Researcher: The target is dephospho-CoA kinase from Lactobacillus, the enzyme that completes coenzyme A synthesis, though this sequence may cover just one domain. The site is a mostly helical surface mixing hydrophobic and charged side chains.

Target sequence: MTFYLGLTGGIATGKSTASRILKDLGCQVIDSDLIAHQQAKVGQVSWQRILEEFGPDFFNEDKSLNRKKLGQYVFANPKALAKLSEITQGEVLKEVQKQMKDSQASVCVIDVPLLFEAGWQDYFDAVLLIVAPEEVELDRLMKRDSLSQAEAKRRMQAQLPLGEKRLLASYVLENTGTIEELRDKLSNLLKTIA

Starting minibinder, 81 residues: EEEEIEEIRERFEELRRKFLEALEEDLEEDSPESRDTLLDEFAELIRFVRENEDFIREDVGDDFSLKGIYALYEFYTLDSN

Backbone model:
């Protein structure tokens, strides 16, 4: 019986590193961002539904989405924004659920960067939240993206507050040390689950 | 009350305009700098919506929500590859 573990974390917390470690430890990993990217390509399901819902005026001559034109339209039209959200998030969730059902792994990890923001926490058996102290996240983000402290703080504040995420998560792991320390924490967590 | 609501509306329209400008710039330039500007405007917009949920619900509509904004963010950032 497969255990479904949602994986999320704030910006610059090391969630992608945690995802890779979990894969190395034998988990199947479903990457929701990769699914969304593939579904938006020409002829794919999200592309097709956007064409059906909004019409051809939002597409370039090469058939790719005109993201600028579509973004301007949906941002000016709340009902259109809601429809785009329903199409894109709904199709990603459908494919995620299909891959979950088809999984033969002992633990299947679903990597969702904005898991709580999208309201997906109840689709999994548990949710693992990767955190780091604010000053660690800030330093990592400033170095990674060459941002001022003010810019980095604004990016961190765009997500749901950490306190709210902690209340919703099943497991919380701090990524404040080395990759080896994070791997040990993740390995121990898998022993608890398995 | 009415004066406060107008100030909130003016700030929302400013944020909306700045976001659309940043989105247009990023789609044209597709550079680290244009992406950083877009992410900054997303962050400001998300904070505004979170802090002014009553205004959004009453004056903009239930369909304009944090879930929708996050879906739009994901839609545009994923296509940058």
């Amino acid at each position: 019986m497969t255990f479904y573990l949602g994986l999320t974390g704030g910006i610059a917390t090391g969630k992608s590193t945690a995802s890779r470690i979990l894969k190395d430890l034998g988990c199947q990993v479903i990457d929701s961002d990769l699914i969304a990217h593939q579904q938006a390509k020409v002829g794919q399901v999200s592309w097709q539904r956007i064409l059906e819902e909004f019409g051809p005026d939002f597409f370039n001559e090469d058939k790719s989405l005109n993201r600028k034109k579509l973004g301007q339209y949906v941002f000016a039209n709340p009902k259109a924004l809601a429809k785009l959200s329903e199409i894109t998030q709904g199709e990603v969730l459908k494919e995620v659920q299909k891959q979950m059902k088809d999984s033969q792994a002992s633990v299947c990890v679903i990597d969702v960067p904005l898991l709580f923001e999208a309201g997906w926490q109840d689709y999994f058996d548990a949710v693992l939240l990767i955190v780091a102290p604010e000053e660690v996240e800030l330093d990592r983000l400033m170095k990674r993206d060459s941002l001022s402290q003010a810019e980095a703080k604004r990016r961190m504040q765009a997500q749901l507050p950490l306190g709210e995420k902690r209340l919703l998560a099943s497991y919380v792991l701090e990524n404040t040390g080395t990759i080896e320390e994070l791997r040990d924490k993740l390995s121990n967590l898998l022993k608890t689950i398995a | 009350e009415e004066e406060e609501i107008e100030e909130i509306r003016e700030r929302f329209e400013e944020l909306r305009r700045k976001f659309l400008e940043a989105l247009e710039e990023d789609l044209e330039e597709d550079s680290p700098e244009s992406r950083d500007t877009l992410l900054d405007e997303f962050a400001e917009l998300i904070r505004f919506v979170r802090e002014n949920e009553d205004f959004i619900r009453e004056d903009v509509g239930d369909d304009f929500s944090l879930k929708g904004i996050y879906a739009l963010y994901e839609f545009y950032t994923l296509d940058s590859n």

Modeller: All the structures and outcomes discussed here are computed predictions, and none comes from an experiment.

Researcher: The first mutant has I to Q at position 46, in binder helix 2, where isoleucine rests against target A158. Briefly, its effect on binding?

Modeller: It is predicted to impair binding, and no reliable pose emerges. A polar amide probably suits that small nonpolar contact poorly. The starting design remains the baseline.

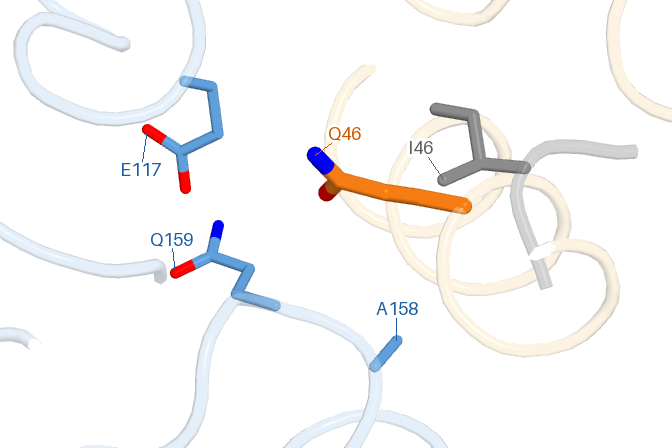
I to Q at position 46 near target E117, A158 and Q159, with the old side chain gray, the new one orange and target residues blue. Here and below, any dashes link polar atoms that lie close in one sampled model; the text follows the consensus of the predictions, so the two can differ.

Researcher: Next come E to N at position 44, Y to W at 70, L to M at 72 and F to Y at 75. Binder E44 has no steady partner. In helix 4, Y70 touches target L114 and E117, L72 meets target V74 and L81, and F75 sits among target I50, L65, R67 and L70. What happens to binding?

Modeller: Predicted binding deteriorates, so the baseline stays. Without a dependable pose, the contacts cannot show which mutation is responsible.

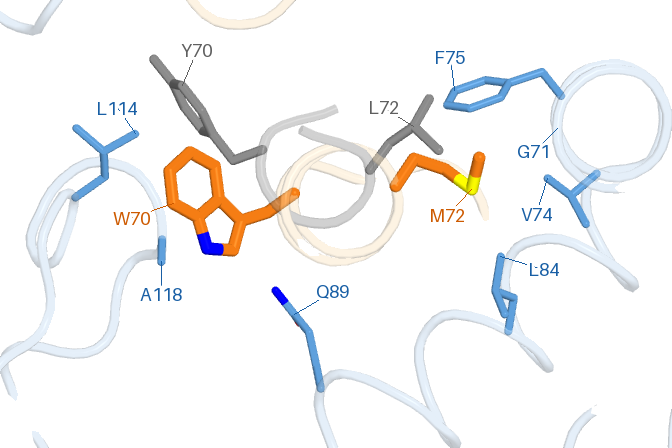
Y to W at position 70 and L to M at 72, with target V74, L84, Q89 and L114.

Researcher: Binder K67, in helix 4, only grazes target S85, Q89, E117, A118 and G119. What does K to I at position 67 do?

Modeller: It weakens modelled binding, leaves the pose uncertain and is dropped. Lysine may suit these partly polar surroundings better, although such light contacts explain little.

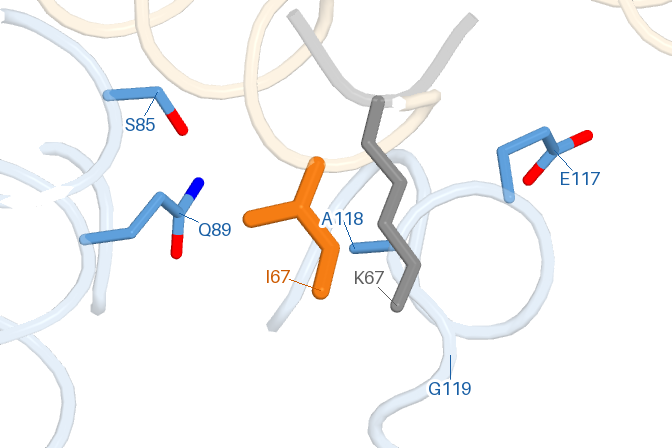
K to I at position 67, with target S85, Q89 and E117.

Researcher: Does F to D at position 75 sacrifice binding strength? The binder's ring lies against target I50, L65, R67 and L70.

Modeller: Yes, predicted strength falls, and phenylalanine stays. The mutant has no convincing placement, probably because a short, charged side chain cannot replace a ring in a largely hydrophobic pocket.

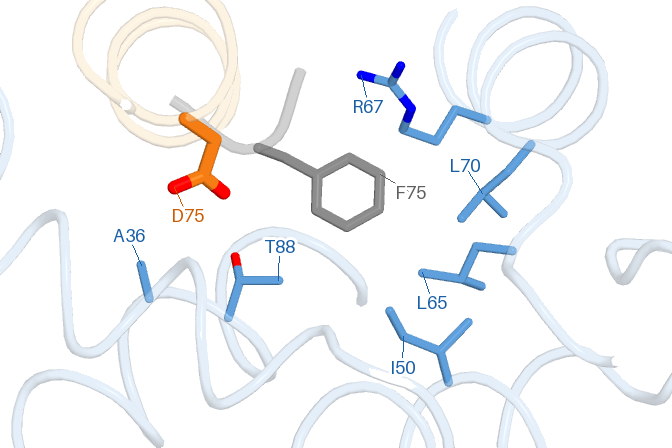
F to D at position 75, laid onto the earlier pose, with target I50, L65, R67 and L70.

Researcher: In binder helix 1, R16 and L20 both touch target F75, and L20 also reaches target Q72. With R to Q at position 16 and L to M at 20 as the only differences, would binding remain the same?

Modeller: Yes, about the same in the prediction, so neither is adopted. Both new residues still meet target F75, though methionine loses Q72. This patch seems to tolerate some variation.

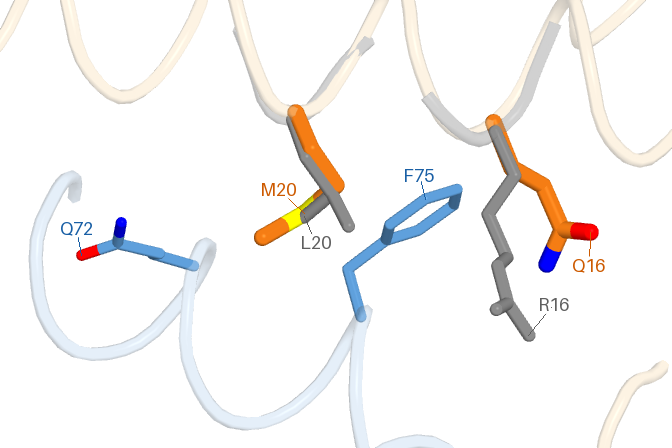
R to Q at position 16 and L to M at 20 beside target Q72 and F75, with the old binder laid onto the new pose.

Researcher: Binder L27, in helix 1, leans on target R67 and K68. What would you expect from L to A at position 27?

Modeller: Stronger predicted binding, making this the baseline. Alanine keeps only the K68 contact, while binder Y76 gains a hydrogen bond to that residue's backbone. Less bulk may let neighboring groups settle better.

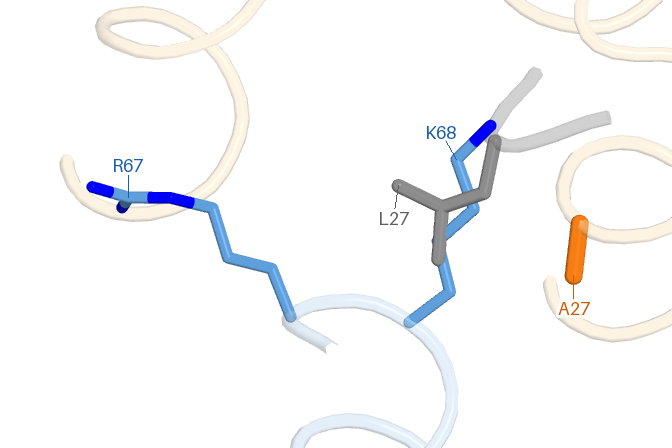
L to A at position 27, with target R67 and K68.

Researcher: Binder D30, in a loop, forms a salt bridge with target K68. In brief, D to E at position 30 and binding?

Modeller: No notable predicted effect, so aspartate stays. Glutamate makes no lasting contact, suggesting that this salt bridge contributes little.

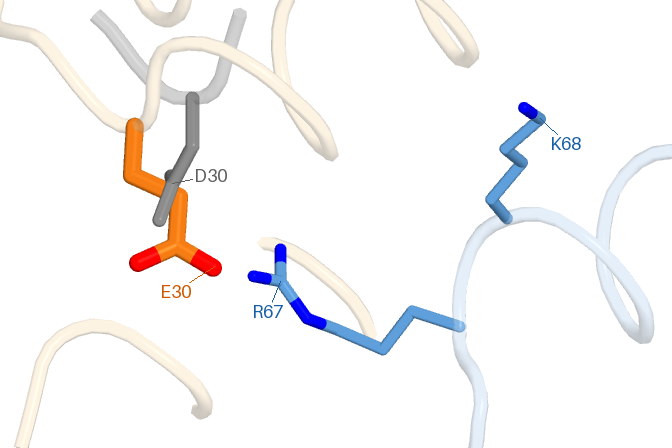
D to E at position 30, with target R67 and K68.

Researcher: Binder A43, in helix 2, touches target A158. Binder Y70 now hydrogen-bonds to that residue's backbone and rests on target E117. What happens with A to L at position 43 and Y to N at 70?

Modeller: Computed binding deteriorates sharply, with no trustworthy pose, and both are discarded. Leucine may crowd a tight spot, or asparagine may fail to span the ring's space; their effects cannot be separated.

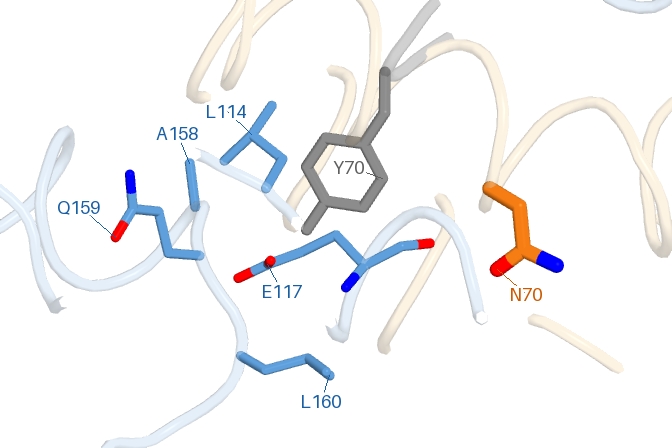
Y to N at position 70, laid onto the earlier pose, with target L114, E117 and A158.

Researcher: Consider F to M at position 19, D to Y at 63, F to E at 75 and D to W at 79. On the target, the old residues respectively touch F75; P78, K79 and A82; L65, R67 and L70; and R67, through a salt bridge. What does this set do?

Modeller: It greatly weakens predicted binding, so the baseline stands. No pose is reliable. Charge in the pocket around binder position 75 is a plausible cause, given the aspartate result, but the other mutations may contribute.

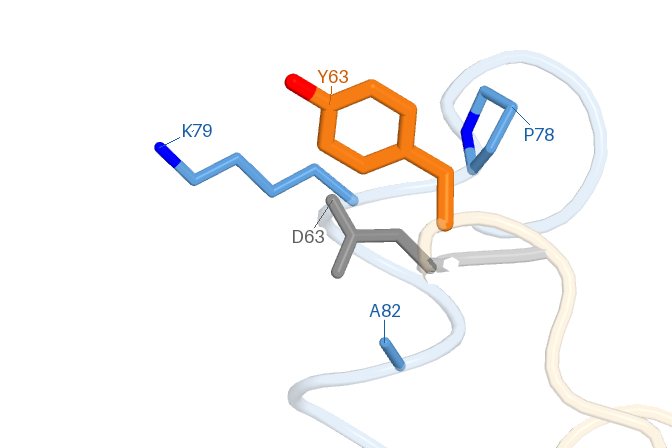
D to Y at position 63, with target P78, K79 and A82.

Researcher: Binder R47, in helix 2, hydrogen-bonds to target Q157. Does R to I at position 47 sacrifice strength?

Modeller: No, predicted strength improves, and this becomes the baseline. Isoleucine nestles against target Q157 and A158, and binder R50 gains hydrogen bonds to both backbones. A compact hydrophobic residue probably seats the helix better.

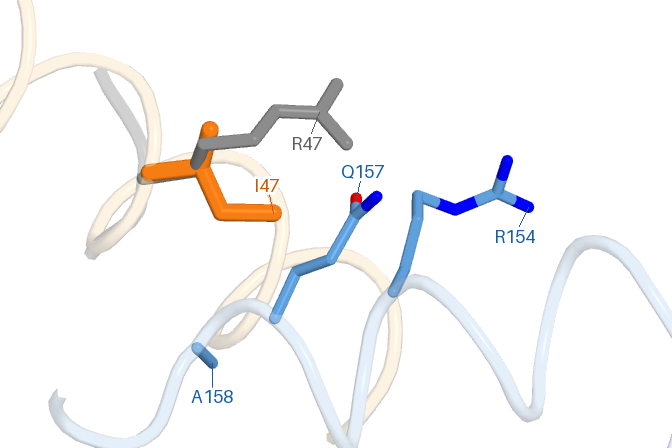
R to I at position 47, with target R154, Q157 and A158.

Researcher: In helix 4, binder G68 scarcely reaches target L81 and S85, while D79 lies against target R67. With just G to H at position 68 and D to A at 79, would binding remain the same?

Modeller: No, it is predicted to increase greatly, and both enter the baseline. Histidine contacts target L81, A82 and S85, while alanine only brushes target A40. Filling the space beside glycine could explain the gain, but neither mutation appears alone.

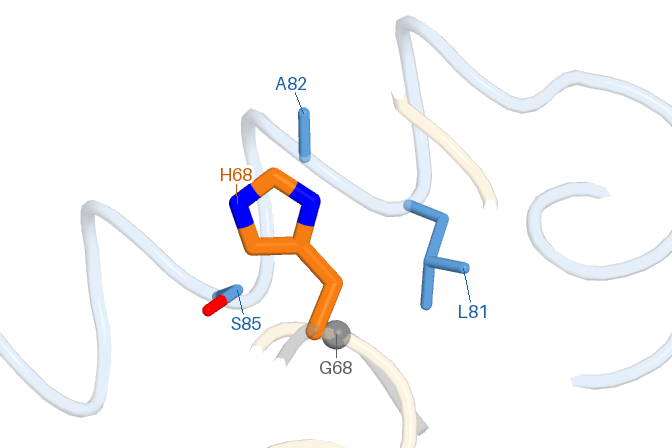
G to H at position 68, with target L81, A82 and S85.

Researcher: Binder L23, in helix 1, touches target G71. What, if anything, would you expect from L to I at position 23?

Modeller: Essentially no change in predicted binding, so leucine stays. Isoleucine keeps target G71 and adds K68, but the two similar side chains apparently serve equally well.

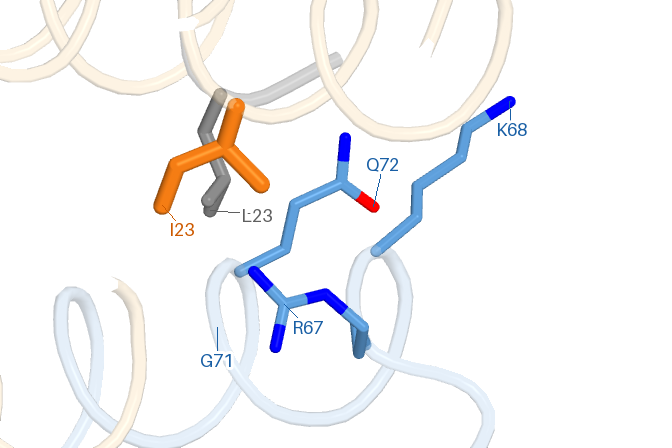
L to I at position 23, with target K68 and G71.

Researcher: Binder Y70 still touches target E117 and bonds to the backbone of target A158. Briefly, Y to V at position 70 and binding?

Modeller: It severely impairs modelled binding and is dropped. Valine touches target L114 and E117 but loses the hydrogen bond, and binder L39 loses target R155. The position probably needs an aromatic ring's reach.

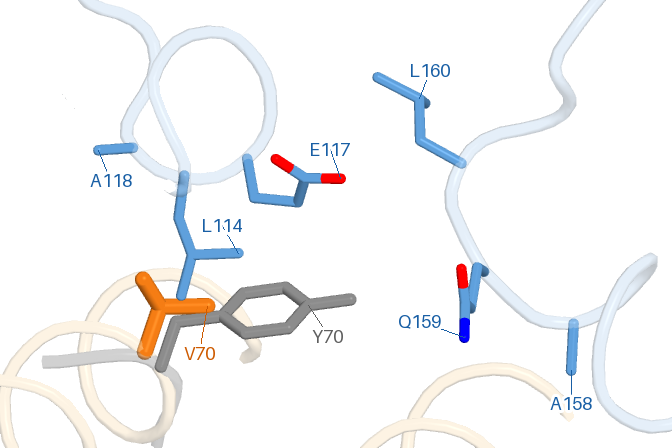
Y to V at position 70, with target L114, E117 and A158.

Researcher: Now take P to K at position 32, D to N at 36, E to Q at 53 and Y to W at 70. Binder P32 and E53 lack steady partners, the D36 backbone bonds to target R155, and Y70 spans target E117 and A158. What happens to binding?

Modeller: Predicted binding improves, and all four join the baseline. In helix 2, K32 touches target D145 and hydrogen-bonds to S146. Binder N36 keeps the R155 bond, adds one to the target's D145 backbone and touches L147. Binder Q53, in helix 3, remains unengaged, while W70 covers target L114, E117, A158 and Q159. The broader ring or the new polar contacts may help, but neither is isolated, and tryptophan also appears in an earlier, unfavorable combination.

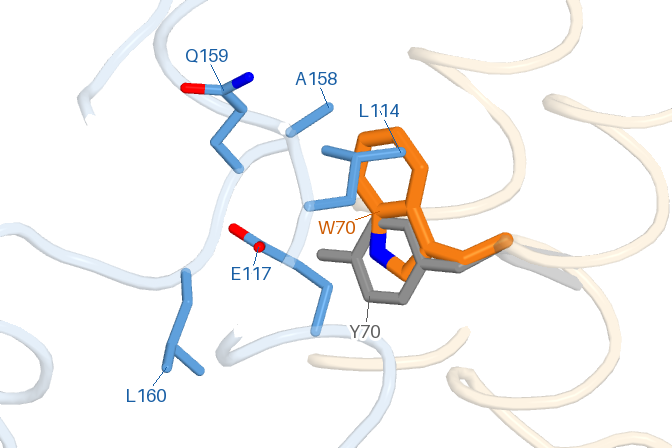
Y to W at position 70, with target L114, E117, A158 and Q159.

Researcher: Next are A to R at position 27, H to W at 68, Y to W at 76 and L to Y at 78. Binder A27 touches target K68, and H68 meets target L81, A82 and S85. Binder Y76 hydrogen-bonds with target R67 and G71, while L78 touches target D33 and bonds through its backbone to H37. What do these do?

Modeller: They weaken predicted binding greatly, so none is kept. Arginine retains target K68, and binder Y78 adds a hydrogen bond to target D33. Binder W68 trades target L81 for E86, while W76 lies on target R67 and K68 without tyrosine's hydrogen bonds. Those losses, or the added bulk, may be responsible.

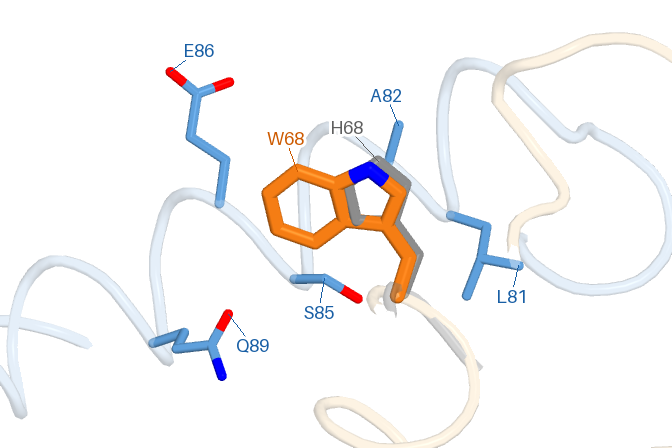
H to W at position 68, with target L81, A82, S85 and E86.

Researcher: Another mutant has E to S at position 2, R to K at 16, H to D at 68 and Y to L at 76. Binder E2 has no stable contact, R16 touches target F75, and H68 and Y76 sit as just described. Does it sacrifice strength?

Modeller: Yes, predicted strength drops, and the baseline holds. Serine stays unengaged and lysine keeps target F75. Aspartate hydrogen-bonds to target S85 but loses A82. Leucine keeps its own backbone bond to target R67 but cannot make tyrosine's side-chain bonds. Either of those losses could matter.

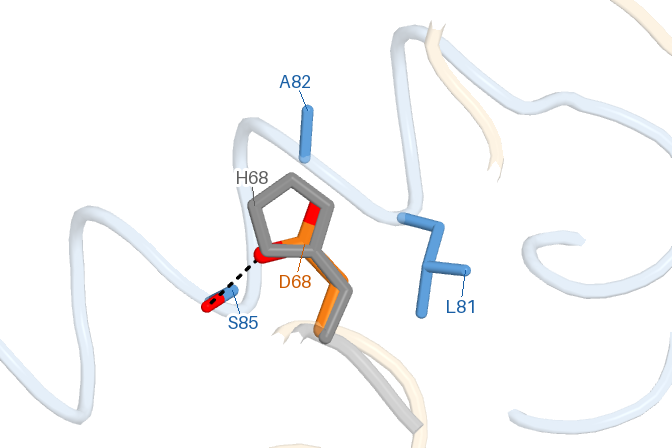
H to D at position 68, with target L81, A82 and S85.

Researcher: Take D to N at position 63, F to Y at 64, Y to L at 76 and S to G at 80. In a binder loop, D63 touches target P78, K79 and A82, and F64 touches target F75, P78 and L81. Binder Y76 bonds to target R67 and G71, and S80 skims R67. Would binding remain the same?

Modeller: No, it is expected to decrease, so these are dropped. Binder N63 and Y64 keep those contacts, Y64 adds a bond to target F75's backbone, and G80 has no steady partner. Binder L76 touches target R67 without hydrogen bonds, and binder E24 and D26 lose their salt bridges. These polar losses may outweigh the gains, though no single mutation can be blamed.

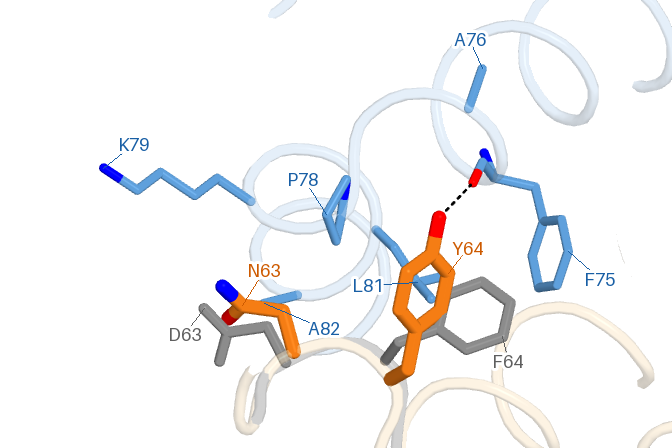
F to Y at position 64 and D to N at 63, with target F75, P78, K79, L81 and A82.

Researcher: Which design comes out best overall?

Modeller: The one that adds A27, K32, N36, I47, Q53, H68, W70 and A79 to the starting binder. Its predicted binding is far better than the start's, and its interface is modelled with confidence.

Final sequence: EEEEIEEIRERFEELRRKFLEALEEDAEEDSKESRNTLLDEFAELIIFVRENQDFIREDVGDDFSLKHIWALYEFYTLASN

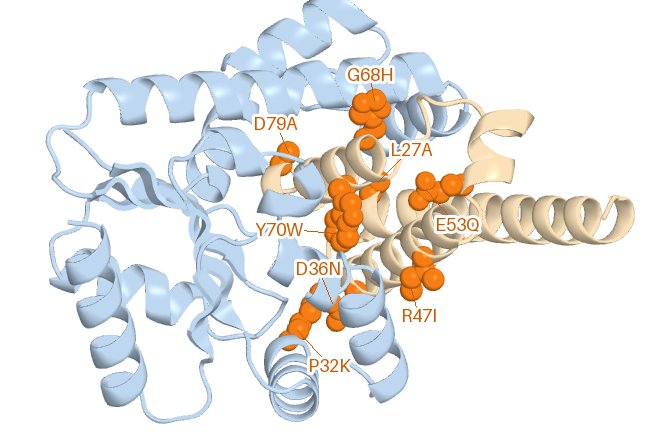
The final complex, with the target pale blue, the binder pale orange and side chains that differ from the start as orange spheres.

Researcher: What does this target want from a binder?

Modeller: The predictions favor a ring-rich helix 4, with phenylalanine at position 75 against target I50, L65 and T88, and a large aromatic at 70 spanning target E117 and A158. They also favor histidine at 68 against target L81, A82 and S85, and a hydrogen-bonding tyrosine at 76, though that evidence comes from combined mutations.

In helix 2, they favor isoleucines at 46 and 47 near target A158, perhaps helped by polar K32 and N36 along the target's D145 loop. In helix 1, small alanine is preferred at 27 beside target K68, while 16, 20 and 23 tolerate the modest changes tried.

They argue against an acid at binder position 75, a small residue at 70, glutamine at 46 and isoleucine at 67. An extra contact or hydrogen bond does not by itself ensure better predicted binding.